A lysine near the start of a helix, beside the exposed edge of a β-strand, marked this site on a Rad50/SbcC-type AAA domain-containing protein from Bacillota. The starting design, a 74-residue minibinder, paired its first strand with that edge and laid its first helix across neighboring target helices.

Target sequence: MPAISKIRLTNVVYEEGRKRYNDEMFRFDGHNGAILLENGGGKTVLIQTVLQAILPHVDLADRKIKQTLQLENAPAHIAIEWLLNDKPRRYVVTAVSLFMTNNGLDSLRYVYEYNANDPHGIEGIPFVREGKGGKRPAERGEMQDYYHDMKAKSMFARTFATIKEYKAFLEEQYHIIESEWESVVKINSTEGGVEAFFDECKSTNQLFDRLLIPIVESAIVGHDAKLFADMFET

Starting binder: SSLRFLKFLIKTYKFLKKLRKEVDKMEKEDEEPKESVIFVYRGFIFNGPGVKSKETAEKVAEKILKFLDELDKE

A model of the two together, with the target as the first chain:
Amino acid sequence: MPAISKIRLTNVVYEEGRKRYNDEMFRFDGHNGAILLENGGGKTVLIQTVLQAILPHVDLADRKIKQTLQLENAPAHIAIEWLLNDKPRRYVVTAVSLFMTNNGLDSLRYVYEYNANDPHGIEGIPFVREGKGGKRPAERGEMQDYYHDMKAKSMFARTFATIKEYKAFLEEQYHIIESEWESVVKINSTEGGVEAFFDECKSTNQLFDRLLIPIVESAIVGHDAKLFADMFET
Amino acid sequence: SSLRFLKFLIKTYKFLKKLRKEVDKMEKEDEEPKESVIFVYRGFIFNGPGVKSKETAEKVAEKILKFLDELDKE
Repeated sequence: MPAISKIRLTNVVYEEGRKRYNDEMFRFDGHNGAILLENGGGKTVLIQTVLQAILPHVDLADRKIKQTLQLENAPAHIAIEWLLNDKPRRYVVTAVSLFMTNNGLDSLRYVYEYNANDPHGIEGIPFVREGKGGKRPAERGEMQDYYHDMKAKSMFARTFATIKEYKAFLEEQYHIIESEWESVVKINSTEGGVEAFFDECKSTNQLFDRLLIPIVESAIVGHDAKLFADMFET
Repeated sequence: SSLRFLKFLIKTYKFLKKLRKEVDKMEKEDEEPKESVIFVYRGFIFNGPGVKSKETAEKVAEKILKFLDELDKE
């Protein structure tokens, strides 16, 4: 499982336009981190938005992403830089742009693997463009053109026609495991997070019912299953 | 493996339970939570405990980060 190095949020607009991340970068550099927010400061929106770069279009509890974000004027752009290896220093960026079409919510899904100091890394993705009134978020077509050019330059630049293909590639190539991230969604859908989620579980059977079966089945084979149950019940 | 991920979740739960008791000693019972701590462990992101002041949020964040760094040594 690669570590998060950076999270970039561009044109993430919510609460009817009253709150936004214009072009914000959260830097962890492969370390553990913490983000402090006032209540009402958009913690659920932050988490749901970050999750889009892993599980495009994912809902958090009963909150749909298309109802949470204001997408009518320009796409929202979400990118995660993952640290793959420290020596040599190697990264992958996973990026999802969300936009509305006549057929509803749609997205561009992009991956690019690179070394340190690559000018096309997460900071170099042109999610911000120059416009008549100053800086503006990139349009869908501008990102399509950029990704097309990147695919011509590098075998490490890819786009994905479907969400299924995107998730499968992240899992197969980078060990960003869909079932683990679906469990993260379930946990963050519980008010109070990890503590509240597990407080609602009273047994190993309830744990199976609340988590994705592939993770729990993998964890409970033989001796490991007993060890896991003992850790949970005590 | 996925077993490692589940072990992390259980250890984190037990730690957060202990941390909640410490926070309850620091804060007034009649105040509503005003701050939240989101934490990032390697590649995962979680909503963490609600607390009643920015000062407590900073202390909680430090304790969470120390705990996560200790997990990384395993």

All structures and binding effects here were computed, and only experiments could confirm them. Each round placed one mutation in the parent, the best binder up to that point.

## Round 1: Ser2 to Lys

Ser2, at the start of the binder's first helix, hydrogen-bonded to the target's Glu180. Mutating it to Lys left predicted binding about unchanged, and the parent was kept. The lysine only brushed target Ser179, Glu180 and Pro214 and formed no salt bridge, so the original hydrogen bond appeared dispensable.

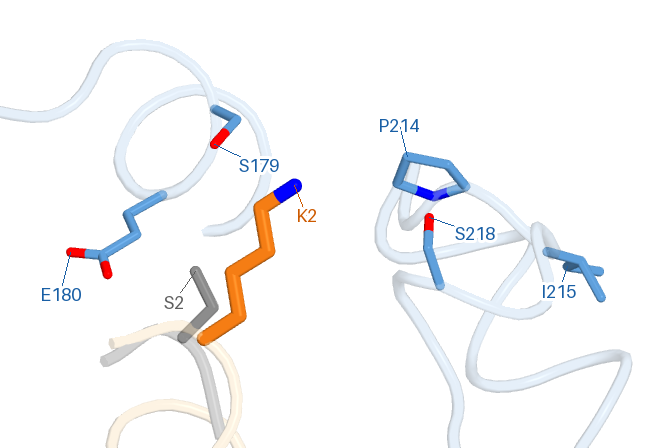
Ser2 (gray) to Lys (orange), with target residues including Ser179, Glu180 and Pro214 in blue. Only one of the repeated predictions is pictured each time, with dashes for its possible hydrogen bonds; some don't hold up in repeat predictions, and the text doesn't count them.

## Round 2: Lys11 to Leu

Lys11, in the same helix, lay against the target's Met231. Leu in its place left modelled binding roughly where it was and was not adopted. It made the same contact, suggesting that the hydrocarbon part of lysine already supplied what the methionine needed.

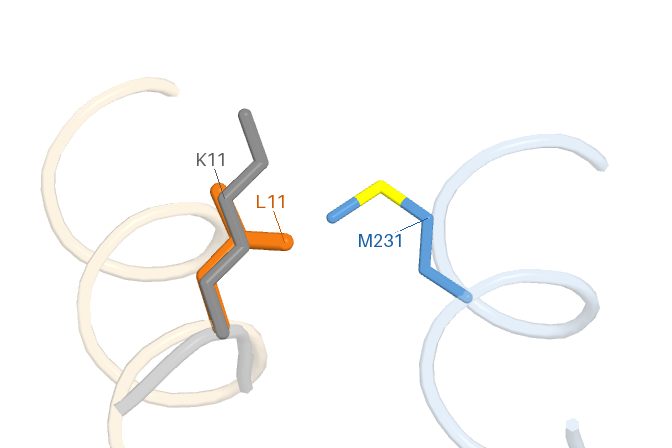
Lys11 to Leu, with target Met231.

## Round 3: Gly50 to Asn

Gly50, in the binder's second strand, had no steady contact with the target. With Asn there, binding was predicted to be better, and this design became the parent. The new amide hydrogen-bonded to target Lys43, and binder Glu35 gained a hydrogen bond to the backbone of target Glu38. Offering the lysine a polar partner was a plausible source of the gain.

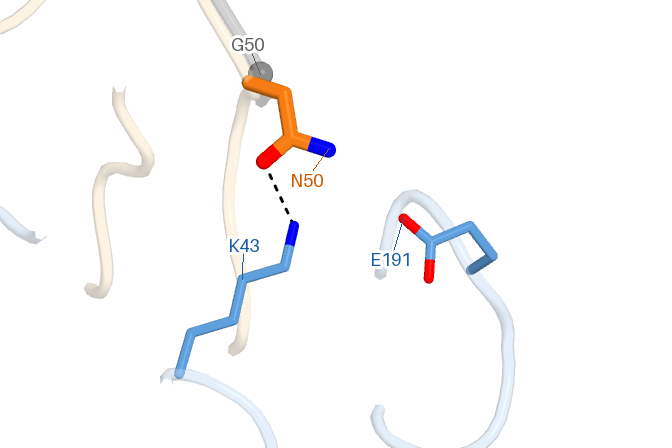
Gly50 to Asn, with target Lys43 and Glu191.

## Round 4: Asp69 to Glu

Asp69, in the binder's second helix, hydrogen-bonded to the target's Asn32. Given Glu instead, the binder was expected to bind much as before, and Asp stayed. The longer side chain merely grazed Asn32. The lost bond may have mattered little because binder Asp72 also bonded to that residue.

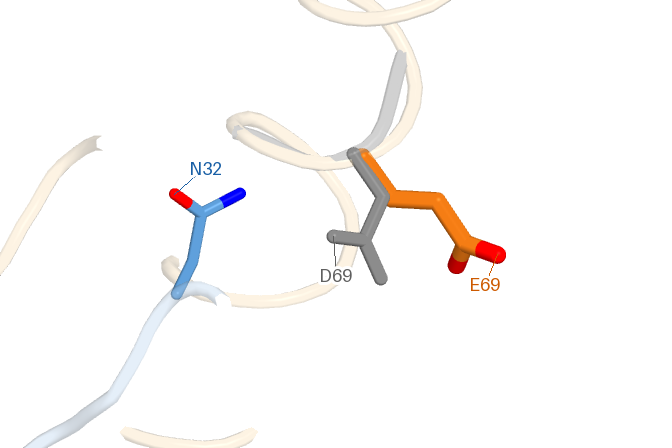
Asp69 to Glu, with target Asn32.

## Round 5: Ser36 to Thr

Ser36, in the binder's first strand, paired its backbone with target Leu37 and both hydrogen-bonded to and rested against target Lys43. Mutation to Thr yielded a tighter predicted binder and was carried forward.

Threonine kept those contacts and added a hydrogen bond to target Asn39. Binder Asn47 gained backbone pairing with target Val194, although binder Tyr13 lost its bond to target Asp199. A β-branched side chain suits a strand and may have steadied this particular parent.

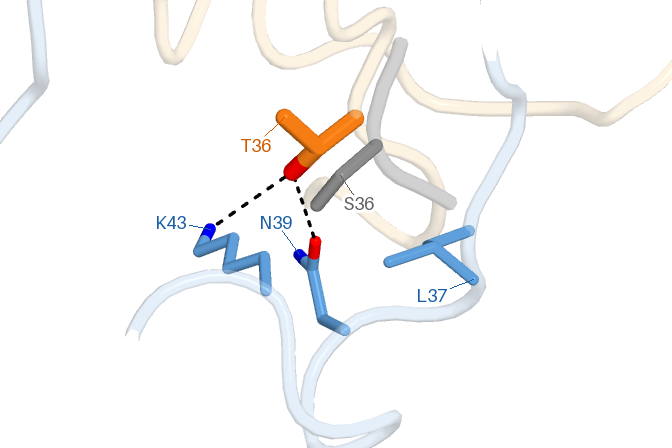
Ser36 to Thr, with target Leu37, Asn39 and Lys43.

## Round 6: Phe46 to Ser

Phe46, in the second strand, sat against the target's Val184 and Ile187. The verdict on Ser was poorer predicted binding, and it was dropped. Serine made only glancing contacts, and binder Phe5 also lost touch with Val184. A small polar group probably could not cover this nonpolar patch as the ring had.

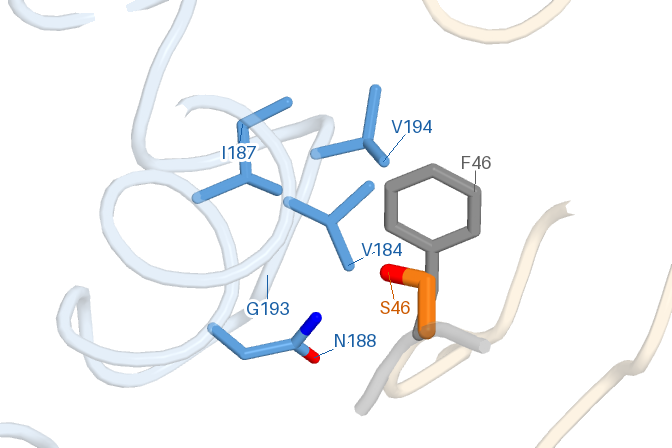
Phe46 to Ser, with target residues including Val184, Ile187 and Val194.

## Round 7: Arg20 to Met

Arg20, in the first helix, formed a salt bridge with the target's Glu195. Mutating it to Met weakened computed binding, so Arg was retained. Methionine still touched Glu195 but could not complement its charge, the likely cause. Binder Asn47 also lost its backbone pairing with target Val194.

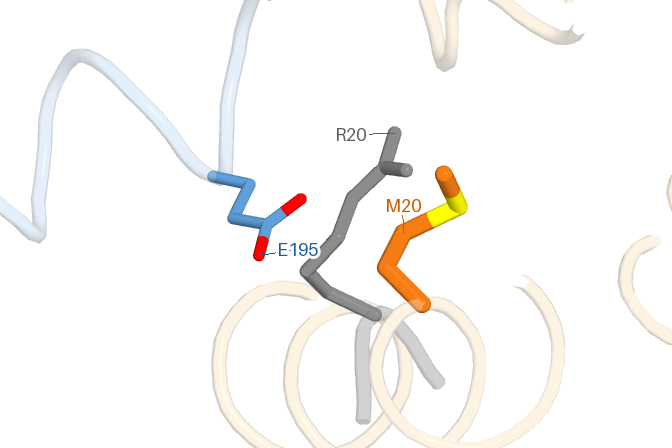
Arg20 to Met, with target Glu195.

## Round 8: Asp72 to Lys

Asp72, near the end of the second helix, hydrogen-bonded to the target's Asn32. Placing Lys there shifted predicted binding unfavorably, and the parent stood. The lysine bonded to the backbone of target Gly30 instead, while binder Ile38 lost contact with target Ile35. The short acid may have held this end of the binder in better register.

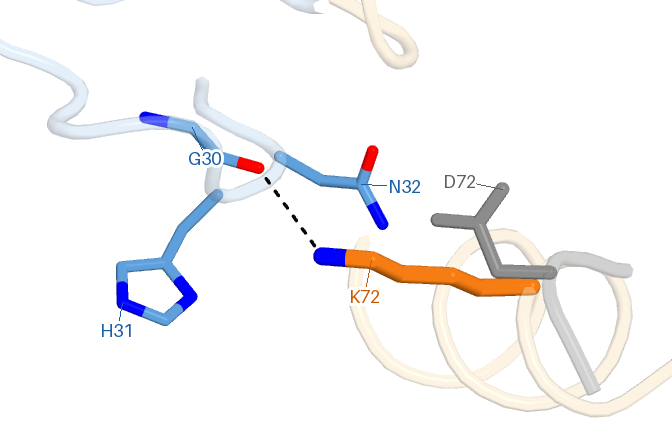
Asp72 to Lys, with target Gly30, His31 and Asn32.

## Round 9: Phe5 to Glu

Phe5, early in the first helix, nestled against the target's Glu180, Ser183, Val184 and Ile213. With Glu there, binding was predicted to be far poorer, and the mutation was discarded.

The ring's contacts vanished and the new carboxylate sat close to Glu180. Farther along the helix, binder Lys14 and Lys17 lost their bonds to target Met231 and Asp199. Lost packing and charge repulsion probably acted together.

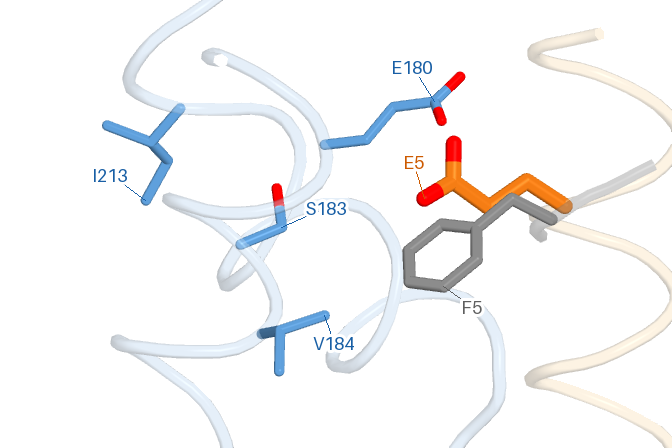
Phe5 to Glu, with target Glu180, Ser183, Val184 and Ile213.

## Round 10: Lys34 to Met

Lys34, opening the first strand, paired with the target's Asn39 through its backbone. Given Met, the binder was expected to bind worse, so Lys stayed. The pairing survived, and the local contact did not explain the result. Farther down the strand, binder Thr36 lost its bond to Asn39 and Ile38 lost contact with target Ile35 and Leu37, hinting at a shifted strand.

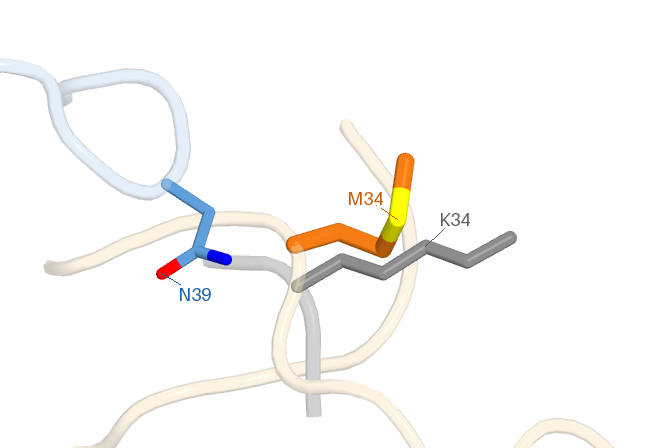
Lys34 to Met, with target Asn39.

## Round 11: Asn47 to Pro

Asn47, in the second strand, touched the target's Lys43 and Gly193 and made backbone hydrogen bonds with its Asn188 and Val194. Mutation to Pro yielded a looser predicted binder and was not kept. Proline lay against target Lys43, Ile47 and Asn188, but both backbone bonds were gone. Its missing amide hydrogen and constrained backbone probably accounted for the loss.

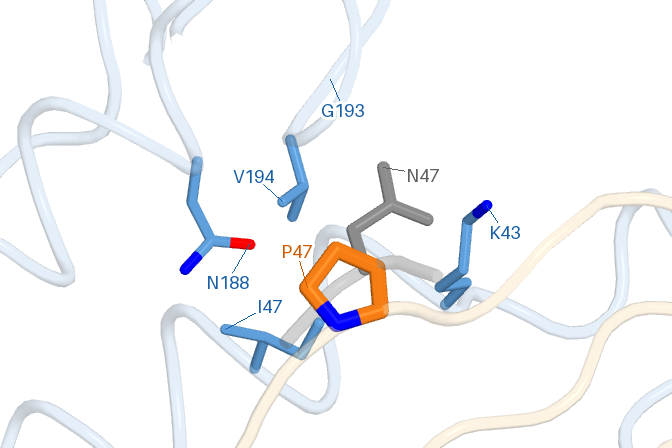
Asn47 to Pro, with target residues including Lys43, Asn188 and Val194.

## Round 12: Ser1 to Gly

Ser1, at the binder's amino terminus, only skimmed the target's Ile177 and Glu180. For Gly, the upshot was essentially unaffected predicted binding, and the parent was retained. Glycine made no steady contact and nothing else changed, as might be expected at a loose chain end.

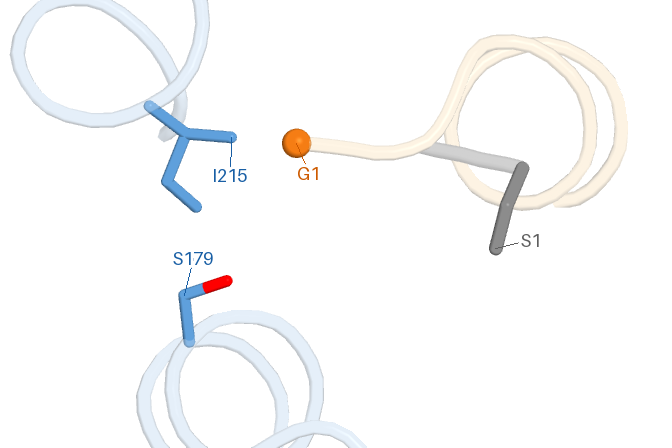
Ser1 to Gly, with the old binder laid onto the new pose and target Ser179 and Ile215 drawn.

## Round 13: Tyr41 to Gly

Tyr41, at the end of the first strand, made slight contact with the target's Asn32. Mutating it to Gly strengthened predicted binding, giving a new parent.

Glycine only brushed target Ile4 and Asn32, while binder Arg42 lost a backbone bond to Asn32 and binder Leu65 lost contact with target Ala34. The contacts did not explain the gain, though glycine may have eased the turn into the following loop.

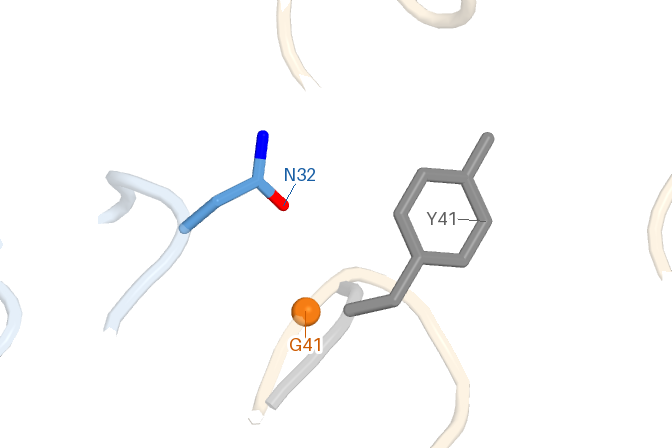
Tyr41 to Gly, with target Asn32.

## Round 14: Arg42 to Lys

Arg42, in the loop between the binder's strands, hydrogen-bonded to the backbone of target Met1 and rested on target Ala3. Substituting Lys left computed binding about level, and Arg remained. Lysine kept the Ala3 contact without the hydrogen bond, suggesting that the bond added little.

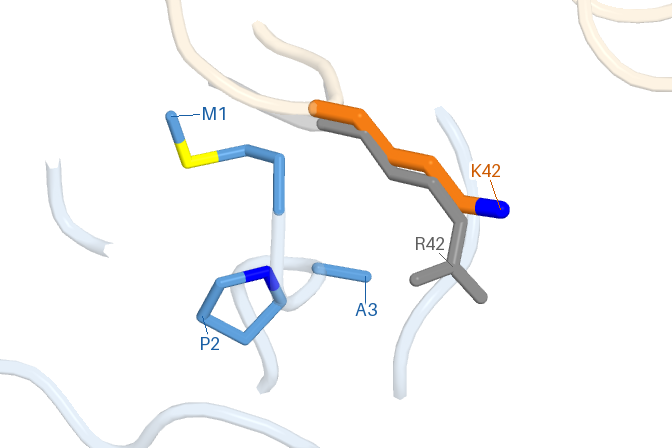
Arg42 to Lys, with target Met1, Pro2 and Ala3.

## Round 15: Glu58 to Met

Glu58, in the second helix, lay just within reach of the target's Leu36. With Met there, predicted binding was comparable, and the parent was kept. Methionine did settle against Leu36, but this extra nonpolar contact was apparently too small to matter.

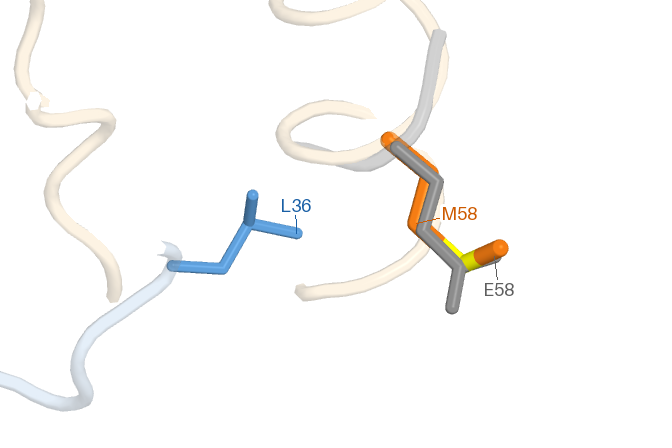
Glu58 to Met, with target Leu36.

## Round 16: Thr36 to Ser

Thr36 still paired with target Leu37, hydrogen-bonded to target Asn39 and Lys43, and leaned on the latter. Given Ser again, the binder was expected to bind about equally well, so Thr stayed. Serine reproduced all these contacts. Threonine's earlier advantage may therefore have depended on its surroundings, and the methyl group did not appear essential.

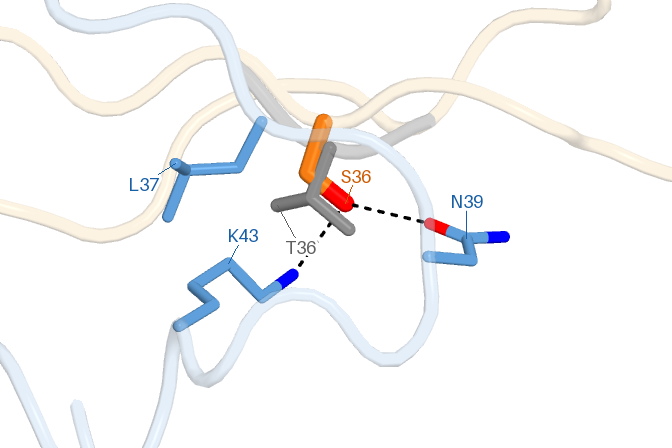
Thr36 to Ser, with target Leu37, Asn39 and Lys43.

## The final design

The best design came from round 13 and carried Ser36 to Thr, Tyr41 to Gly and Gly50 to Asn. It was predicted to bind far better than the start, with a confidently modelled interface. Its Asn50 no longer showed a steady bond to target Lys43, leaving that explanation tentative.

Final binder: SSLRFLKFLIKTYKFLKKLRKEVDKMEKEDEEPKETVIFVGRGFIFNGPNVKSKETAEKVAEKILKFLDELDKE

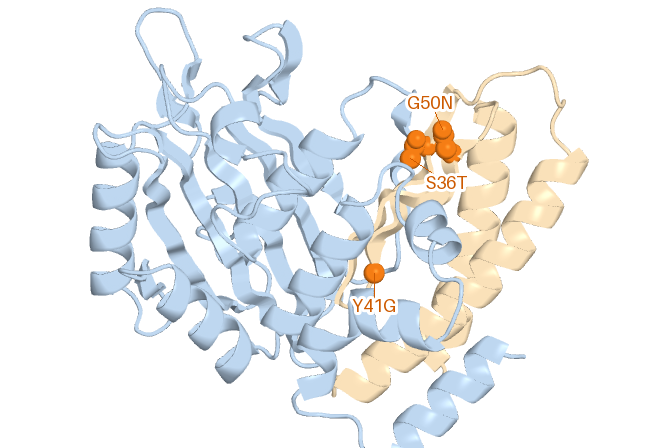
The whole final complex, with the target pale blue, the binder pale orange and side chains that differ from the start as orange spheres.

The predictions favored large nonpolar side chains at binder positions 5 and 46, against the target helix bearing Glu180, Val184 and Ile187, and a positive charge at 20 facing target Glu195. They also favored an intact backbone at 47, a hydroxyl residue at 36 beside target Lys43, Asp at 72 near target Asn32 and, for less clear reasons, Lys34, Gly41 and Asn50. Binder Leu6, Leu9, Ile10 and Ile38 supplied further nonpolar contacts but went untested, while positions 1, 2, 11, 42, 58 and 69 tolerated the mutations tried.

The models argued most strongly against replacing Phe5 with an acid next to target Glu180. They also disfavored a small polar residue at 46, proline at 47, removing the charge at 20 or 34, and reversing it at 72.